Designing an antibody Fv against an XRE family transcriptional regulator

The target is an XRE family transcriptional regulator from Bacillales, possibly one domain of it: MVSNKLREIRKKVGMPVSELARRTEVSRQTITNIELYGQVPNGILMLKICDVLNKEPKEIFFNQSAMHG

The starting Fv, numbered sequentially along each chain, is: VH: EVQLVESGGDLVKPGGSLKLSCAASGFDIDDFTMSWVRQTPDKRLEWVATIMSGGRYKYYPDTVKGRFTISRDNAKNTLYLQMSSLKSEDTAMYYCTRSPETPDGFGTWMGYWGQGTSVTVSS VL: NIMMTQSPSSLAVSAGEKVTMNCKSSQSVYDEDDDEILLAWYQQKPGQSPKLLIYWASTRDSGVPDRFTGSGSGTDFTLTISSVQTEDLAVYYCHQSIDYENQTFGGGTKLEIK

In silico complex, binder last:
Amino acid sequence: MVSNKLREIRKKVGMPVSELARRTEVSRQTITNIELYGQVPNGILMLKICDVLNKEPKEIFFNQSAMHG
Amino acid sequence: EVQLVESGGDLVKPGGSLKLSCAASGFDIDDFTMSWVRQTPDKRLEWVATIMSGGRYKYYPDTVKGRFTISRDNAKNTLYLQMSSLKSEDTAMYYCTRSPETPDGFGTWMGYWGQGTSVTVSS
Amino acid sequence: NIMMTQSPSSLAVSAGEKVTMNCKSSQSVYDEDDDEILLAWYQQKPGQSPKLLIYWASTRDSGVPDRFTGSGSGTDFTLTISSVQTEDLAVYYCHQSIDYENQTFGGGTKLEIK
Repeated sequence: MVSNKLREIRKKVGMPVSELARRTEVSRQTITNIELYGQVPNGILMLKICDVLNKEPKEIFFNQSAMHG
Repeated sequence: EVQLVESGGDLVKPGGSLKLSCAASGFDIDDFTMSWVRQTPDKRLEWVATIMSGGRYKYYPDTVKGRFTISRDNAKNTLYLQMSSLKSEDTAMYYCTRSPETPDGFGTWMGYWGQGTSVTVSS
Repeated sequence: NIMMTQSPSSLAVSAGEKVTMNCKSSQSVYDEDDDEILLAWYQQKPGQSPKLLIYWASTRDSGVPDRFTGSGSGTDFTLTISSVQTEDLAVYYCHQSIDYENQTFGGGTKLEIK
């Protein structure tokens, strides 16, 4: 299952939820669902998020086994 | 340590142009949100421009939109403000600022301020 | 635009006295997405640039003395100096960043020491 650090990375770059939502053309609730409630974005949305935050996909999205370290 | 040193302030005529520089040290400007804030002669503070970390997104208030451009050169670790169509109300001390670090990441407010560079627009 | 109104515009106190100054926003500065109050306070001493003092309404920046306390919620905020020192002579500004594309500052409160 794909996990993410979207909230951590977004806050690290200083981008508001509303701005990320606007730039990726989704609702604020969609961003919140990804950040807090386990929604997995489709591949197109993943790429848009990474492009907007100027991050590589592996910096934000990763497989769930990496979290049990 | 973080340092921000502004330069390029001058006396210019209305309608003129000026490019301000902010030399940054102690951090890579590509990693942080940077802003320009000006202080007018009556001591009011006014936000002027923001460039997000990564450099893709820039924001301006309506008072300067279309006349001012924030930019940066990562190789020189330098932030710029290109000003054109200058008006007397643009007379101010211009400060370069960097976003702060917080326990949760970087904030949206101004964590560090330079010493400022003075711009006077007068005939 | 979110208007930030500070009061009083100036005040003078003796060293050791308690000072309270106010900042009122025309709209909420609470970010419900990140559960943060995006209200900051800056101190500008004579001849110096502004310096961050308080963020998130009540969190002191690193190195800020305990005598500085930020408080408030909604649209009404205060900065309190519990025992004013001579080096606290400055103008104090509040600032909202909830409207990231239209950030605004208060007009400032000038603190003088008798």

All structures and all gains or losses in binding described here are computed predictions, untested by experiment.

1. The first step makes heavy M52L, P100L and G111A. Heavy Met52, in CDR-H2, rests against target Gly14 and Met15, while the other two positions, in CDR-H3, make no lasting contact. The variant is a better predicted binder and becomes the template, the design on which further mutations are made. Heavy Leu52 only grazes the target, but heavy Phe106 trades a backbone hydrogen bond with target Lys11 for packing on Met15 and Pro16. CDR-H3 may settle more favorably, though no single mutation can be credited.

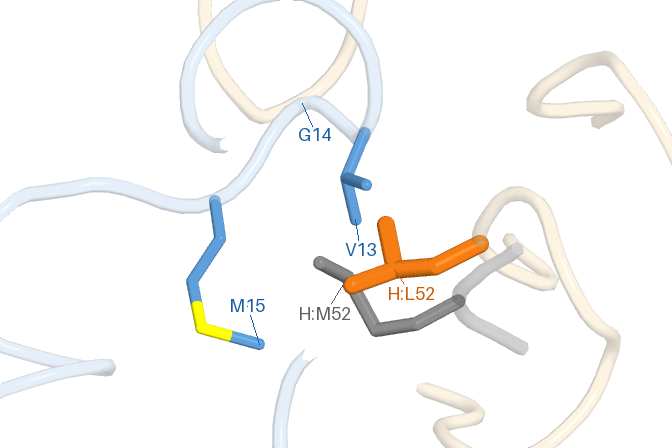
Heavy M52L, with the old side chain gray, the new one orange, and target Val13, Gly14 and Met15 blue. In every panel, a dashed line is a polar contact in that particular model; the description keeps to bonds found in a majority of the models.

2. Heavy T33W and S53E come with light D34Q. Heavy Thr33 hydrogen-bonds to the backbone of target Val13, a residue that heavy Ser53 brushes, and light Asp34 forms salt bridges with target Arg7 and Arg10. Predicted binding is far weaker, and the complex cannot be modelled reliably. Tryptophan may be too large so near the target's backbone, and neutral glutamine cannot balance the arginines.

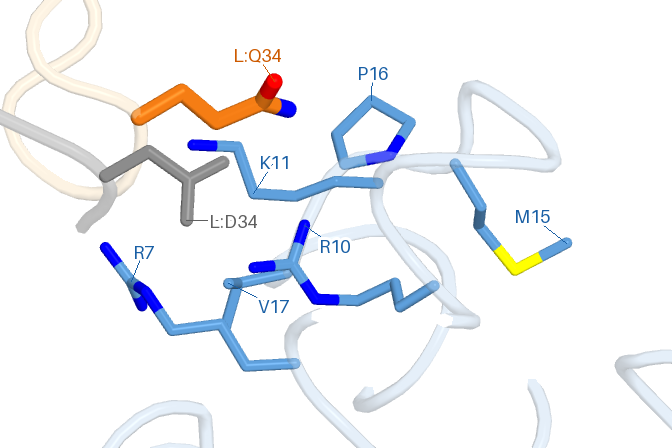
Light D34Q beside target Arg7, Arg10 and Lys11.

3. Heavy R56N and light D33F each replace a salt-bridging residue: heavy Arg56 pairs with target Asp51, and light Asp33 with target Arg28. The result is a poorer predicted binder. The asparagine makes no stable contact, while the phenylalanine lies against target Val17 and Arg28. Some new contacts form in CDR-H2, but they apparently do not repay the lost charge pairs.

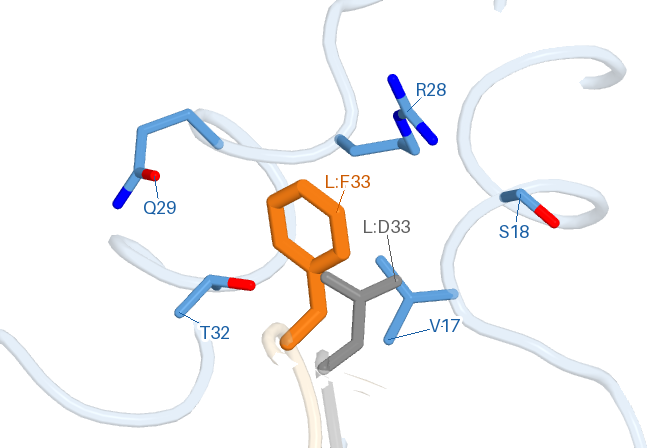
Light D33F near target Val17 and Arg28.

4. This step combines heavy E101Q and D104Q with light D33I. Heavy Glu101 has no regular partner, heavy Asp104 skims target Lys11, and light Asp33 engages target Arg7, Val17 and Arg28. Predicted binding is much weaker, with no trustworthy placement of the Fv. Removing three negative charges probably reduces attraction to a site rich in arginine and lysine.

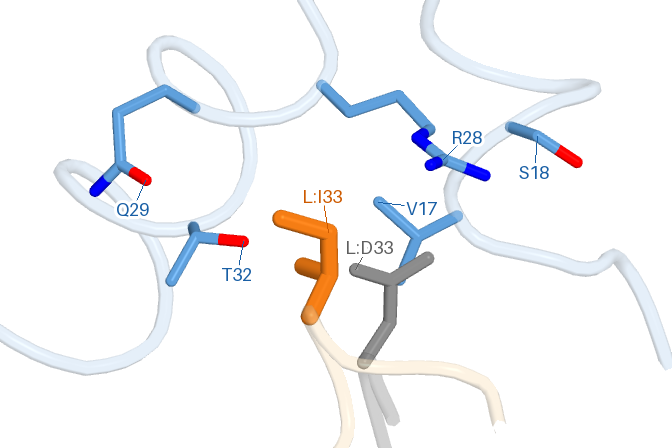
Light D33I with target Val17, Arg28 and Thr32.

5. Heavy T33Y changes the threonine bonded to the backbone of target Val13. Light Y100T changes a CDR-L3 tyrosine that lies on target Pro16 and hydrogen-bonds to Glu19. Together they give a far poorer predicted binder whose contacts are uncertain. As in step 2, an aromatic ring may crowd heavy position 33, and threonine may be too small to cover the target's proline.

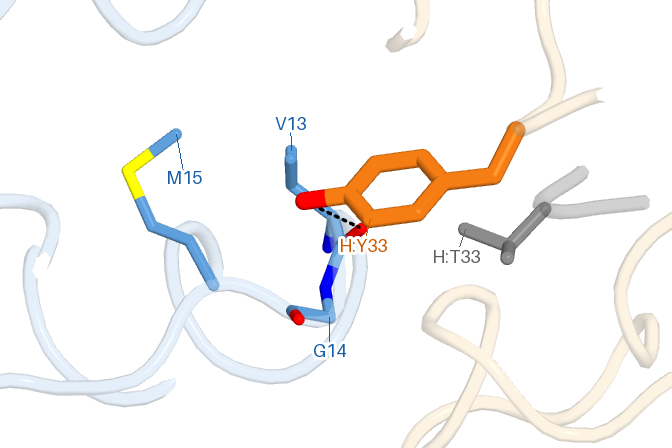
Heavy T33Y next to target Val13, Gly14 and Met15.

6. The mutations are heavy Y57W, heavy F106I and light D33P. Heavy Tyr57 sits against target Met15, Arg23 and Val52, heavy Phe106 covers target Gly14 through Pro16, and light Asp33 pairs with target Arg28. Predicted binding is weaker. The tryptophan keeps its neighbors and adds a hydrogen bond to the target's Val52 backbone, while the isoleucine shifts to target Lys11 and Lys12. Proline loses both the salt bridge and a backbone hydrogen bond to target Arg7, a plausible source of the cost.

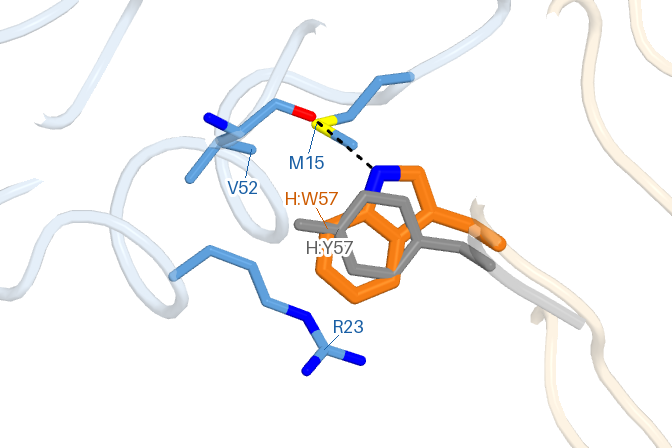
Heavy Y57W among target Met15, Arg23 and Val52.

7. Heavy S53G and K58T accompany light Y100L. Heavy Ser53 lightly touches target Val13, heavy Lys58 has no lasting contact, and light Tyr100 meets target Pro16 and Glu19. Predicted binding is essentially unchanged, so the template stays. The glycine forms a backbone hydrogen bond with target Val13, and light Glu32 finds target Arg28. Leucine keeps the target's Pro16 but releases Glu19, so that contact seems either dispensable or offset by the gains.

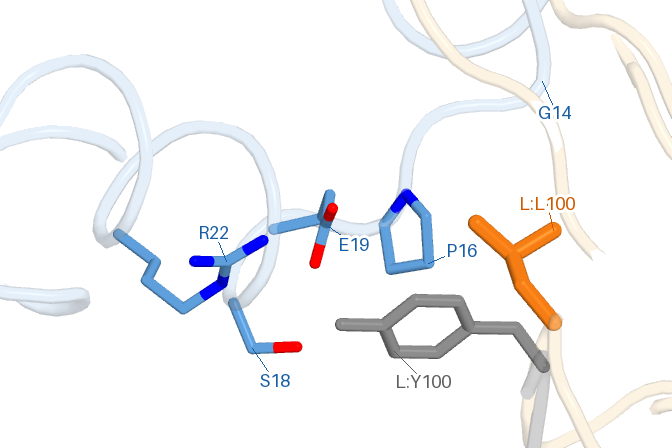
Light Y100L beside target Pro16 and Glu19.

8. Heavy G107D alters a glycine that grazes target Gly14, and light E101D shortens an acid lying near the similarly charged target Glu19. This variant is a much poorer predicted binder and yields no dependable complex. The light mutation preserves charge, so the new carboxylate in CDR-H3 is the likelier problem, although no contacts are available to confirm it.

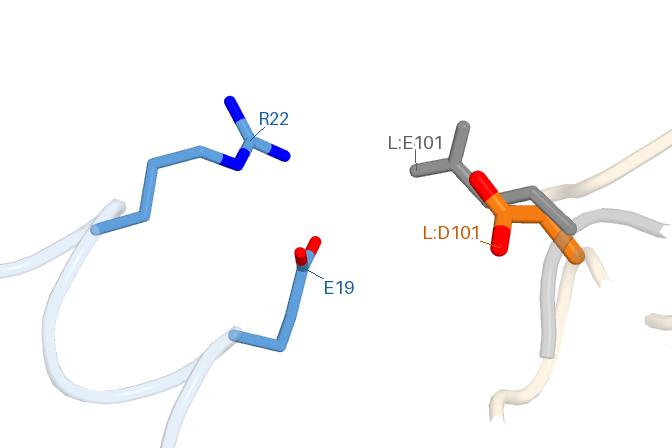
Light E101D, overlaid on the template's pose, with target Glu19 and Arg22.

9. Next come heavy L52I, heavy G105S and light D34N. Both heavy residues make glancing contact around target Gly14, whereas light Asp34 pairs with target Arg7 and Arg10. Predicted binding is far weaker, and the Fv's position is unresolved. Asparagine has roughly the shape of aspartate without its charge, which suggests that the charge matters, though the heavy mutations could also disturb their loops.

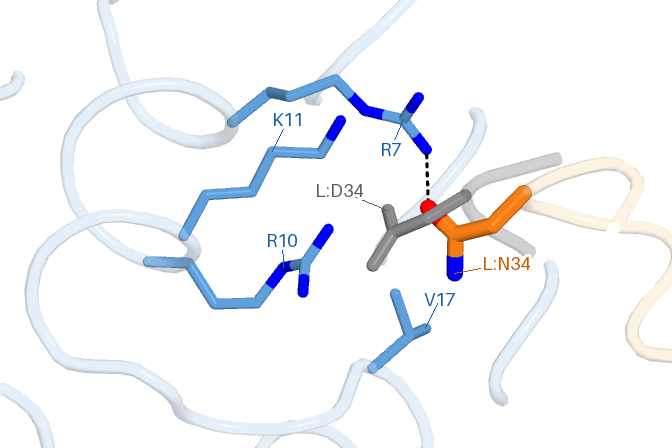
Light D34N near target Arg7, Arg10 and Lys11.

10. Heavy R56L and G107S join light D33G. Heavy Arg56 bonds to target Asp51 and Asn54, heavy Gly107 skims target Gly14, and light Asp33 contacts target Val17 and Arg28. A far poorer predicted binder results, with no reliable structure to inspect. The charged residues removed in step 3 are again absent, which probably explains part of the loss.

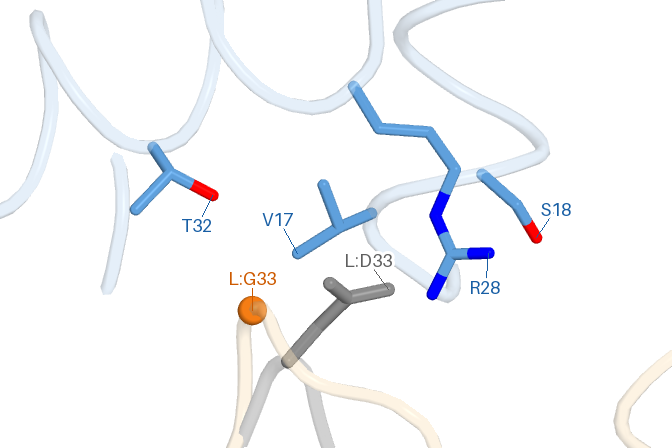
Light D33G with target Val17 and Arg28.

11. Light E36N and E101N turn two acids into amides. Light Glu36 forms a salt bridge with target Lys11, while light Glu101 sits close to target Glu19. Predicted binding is weaker than the template's. Neither asparagine holds a contact, and heavy Phe106 leaves target Met15. Losing the attraction to lysine seems to outweigh any relief from repulsion between the glutamates.

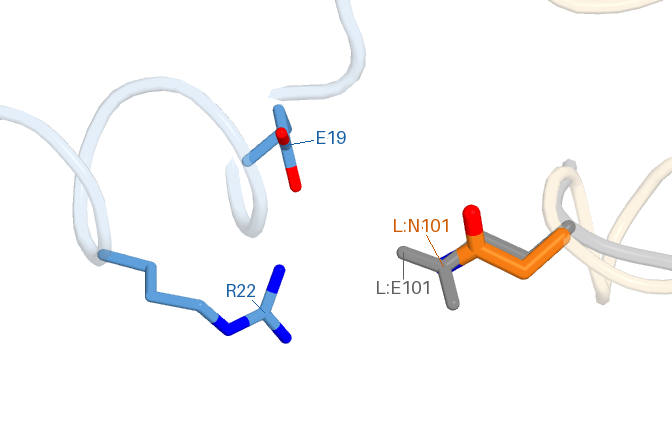
Light E101N beside target Glu19 and Arg22.

12. This step makes heavy S53N with light Y100F and E101D. The serine brushes target Val13, the tyrosine touches target Pro16 and Glu19, and the glutamate also lies near Glu19. The variant is a poorer predicted binder. Asparagine packs against target Val13, phenylalanine retains only Pro16, and aspartate still faces a like charge. Because step 7 gives up the same tyrosine hydrogen bond without net cost, these contacts do not clearly explain the result.

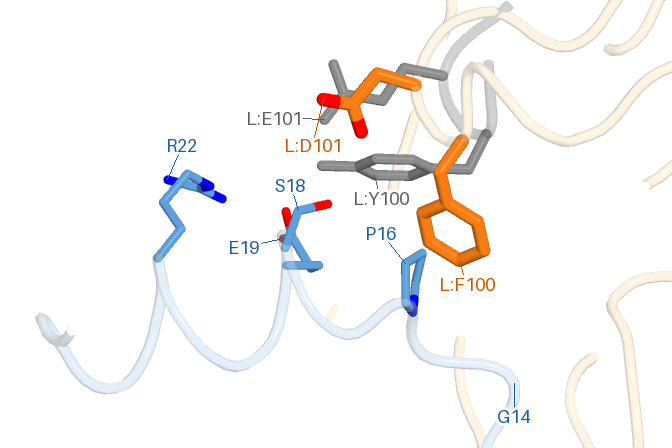
Light Y100F and E101D with target Pro16, Glu19 and Arg22.

13. Heavy T33I replaces the threonine bonded to the backbone of target Val13, and heavy D104E lengthens the acid that skims target Lys11. Predicted binding is stronger, and this variant becomes the template. Heavy Ile33 rests on target Gly14, while heavy Glu104 still only grazes the lysine. Nearby, heavy Leu52 settles against target Val13 and Met15, and heavy Ser53 gains a backbone hydrogen bond with Val13. Isoleucine may provide nonpolar contact without aromatic bulk, though its effect is not isolated.

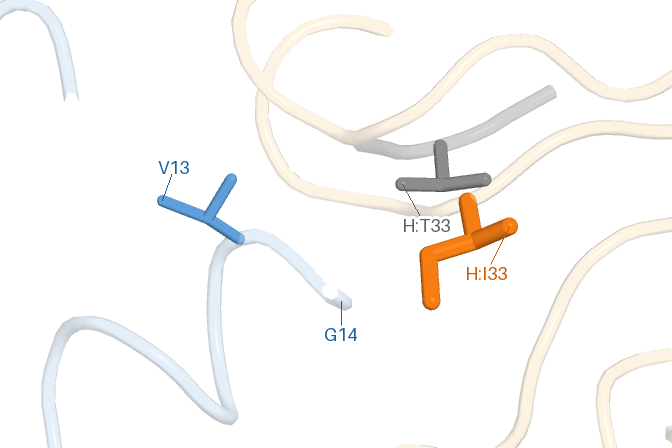
Heavy T33I next to target Val13 and Gly14.

14. Heavy S53N and Y57A are combined with light D33S. Heavy Ser53 now bonds to the backbone of target Lys12 and Val13, heavy Tyr57 covers target Met15, Arg23 and Val52, and light Asp33 pairs with target Arg28. Predicted binding is much weaker, and no convincing complex emerges. Alanine presumably leaves the tyrosine's patch uncovered, and serine cannot form the salt bridge.

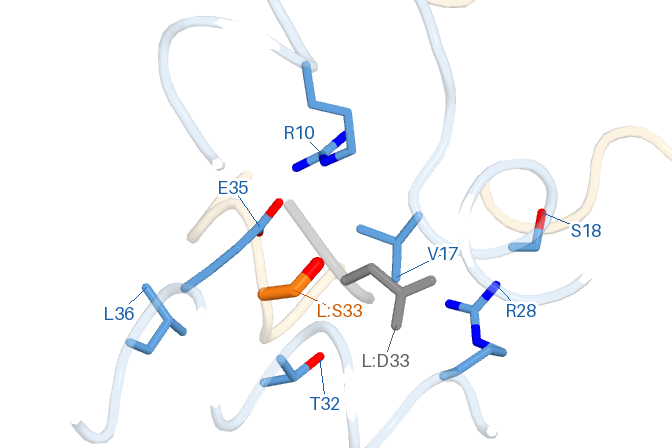
Light D33S near target Val17, Arg28 and Thr32.

15. Here the mutations are heavy Y59F, heavy F106L and light D34M. Heavy Tyr59 hydrogen-bonds to target Glu19, heavy Phe106 lies along target Lys11 and Lys12, and light Asp34 bridges target Arg7 and Arg10. The design is a far poorer predicted binder of uncertain geometry. The missing hydroxyl and carboxylate are both plausible causes.

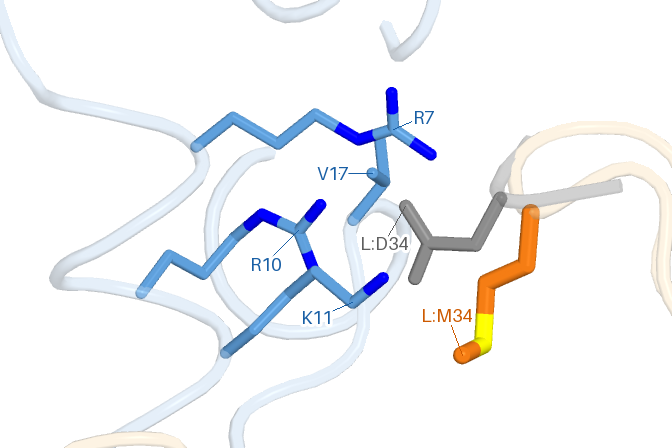
Light D34M, overlaid on the template's pose, with target Arg7, Arg10 and Lys11.

16. Heavy S53D and R56P come with light Y100M. The serine bonds to target Lys12 and Val13, the arginine to target Asp51 and Asn54, and the tyrosine to target Glu19. Predicted binding is far weaker, leaving the new contacts undetermined. Proline may distort CDR-H2, and aspartate would be a poor partner for backbone carbonyls.

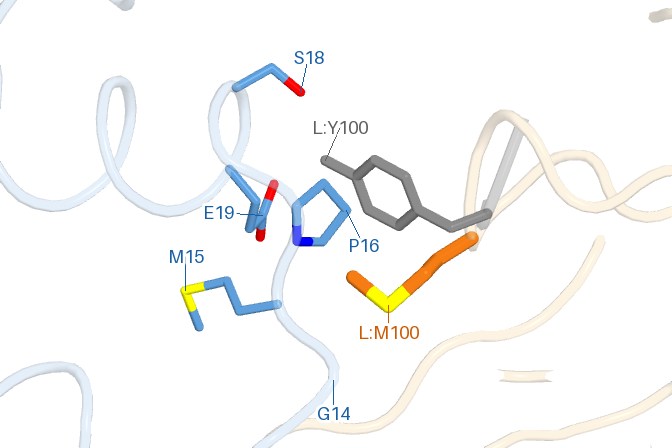
Light Y100M, overlaid on the template's pose, with target Pro16 and Glu19.

17. Heavy Y59W accompanies light D33T and D34A. Heavy Tyr59 bonds to target Glu19, and the two aspartates together engage target Arg7, Arg10 and Arg28. The outcome is a much poorer predicted binder that cannot be placed with confidence. CDR-L1 probably loses its electrostatic grip on the arginines, and the larger tryptophan may add to the cost.

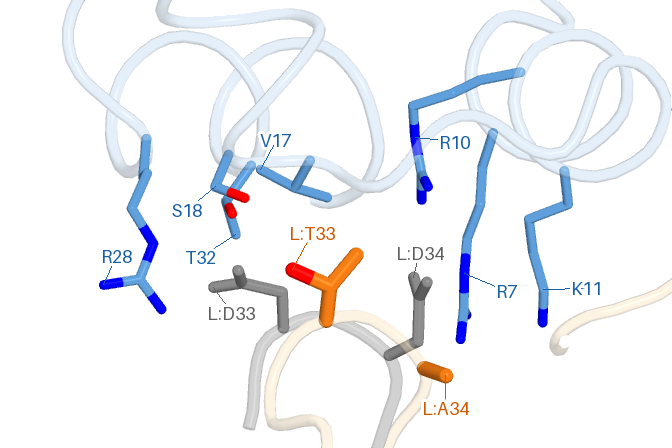
Light D33T and D34A, overlaid on the template's pose, with target Arg7, Arg10 and Arg28.

18. Heavy R56K, S99G and G107Y are made together. Heavy Arg56 bonds to target Asn54 and the backbone of Asp51, while the other two residues have no lasting contact. The variant is a better predicted binder and becomes the template. Lysine keeps the positive charge and the backbone bond but releases target Asn54, and heavy Ile33 leaves target Gly14. Heavy Tyr107 and the backbone of heavy Phe106 now hydrogen-bond to target Lys11. This closer hold may explain the gain, perhaps helped by glycine's flexibility.

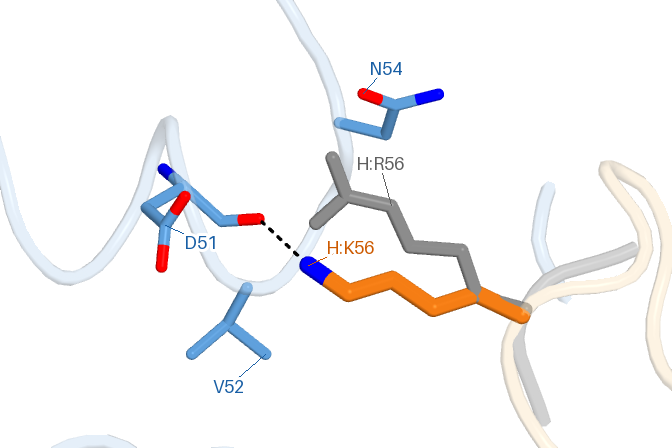
Heavy R56K beside target Asp51, Val52 and Asn54.

The best design is that of step 18, carrying heavy T33I, M52L, R56K, S99G, P100L, D104E, G107Y and G111A with an unchanged light chain. It is a far better predicted binder than the start, with an interface modelled at moderate confidence: VH: EVQLVESGGDLVKPGGSLKLSCAASGFDIDDFIMSWVRQTPDKRLEWVATILSGGKYKYYPDTVKGRFTISRDNAKNTLYLQMSSLKSEDTAMYYCTRGLETPEGFYTWMAYWGQGTSVTVSS VL: NIMMTQSPSSLAVSAGEKVTMNCKSSQSVYDEDDDEILLAWYQQKPGQSPKLLIYWASTRDSGVPDRFTGSGSGTDFTLTISSVQTEDLAVYYCHQSIDYENQTFGGGTKLEIK

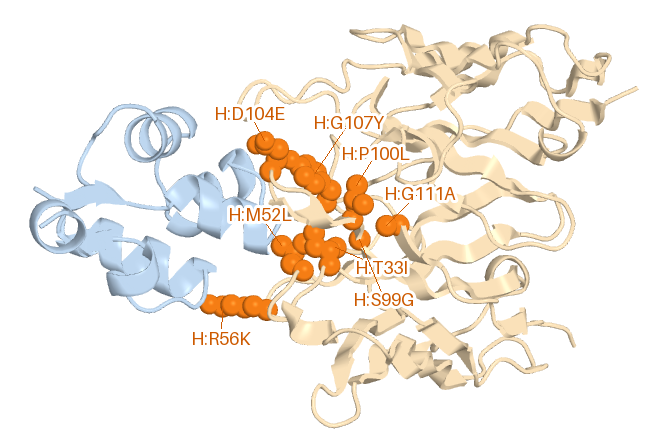
The final complex, with the target pale blue, the binder pale orange and side chains that differ from the start as orange spheres.

The predictions favor acidic residues at light positions 33, 34 and 36, facing target Arg28, the Arg7 and Arg10 pair, and Lys11 respectively. Every step that removes one weakens predicted binding. In CDR-H2 they favor leucine at heavy 52 against target Val13 and Met15, a small residue at heavy 53 beside the target's backbone, and a long positive side chain at heavy 56 near target Asp51. An aromatic ring at heavy 57 covers target Met15, Arg23 and Val52, and tyrosine at heavy 59 reaches target Glu19.

In CDR-H3, the preferred combination is heavy Phe106 and Tyr107 around target Lys11 and Lys12, with an acid retained at heavy 104. Light position 100 appears to need enough nonpolar surface to cover target Pro16. The predictions argue against neutralizing the CDR-L1 acids at the interface, placing aromatic rings at heavy 33, or adding acids at heavy 53 or 107. Since every step changes several residues, each of these preferences remains an inference.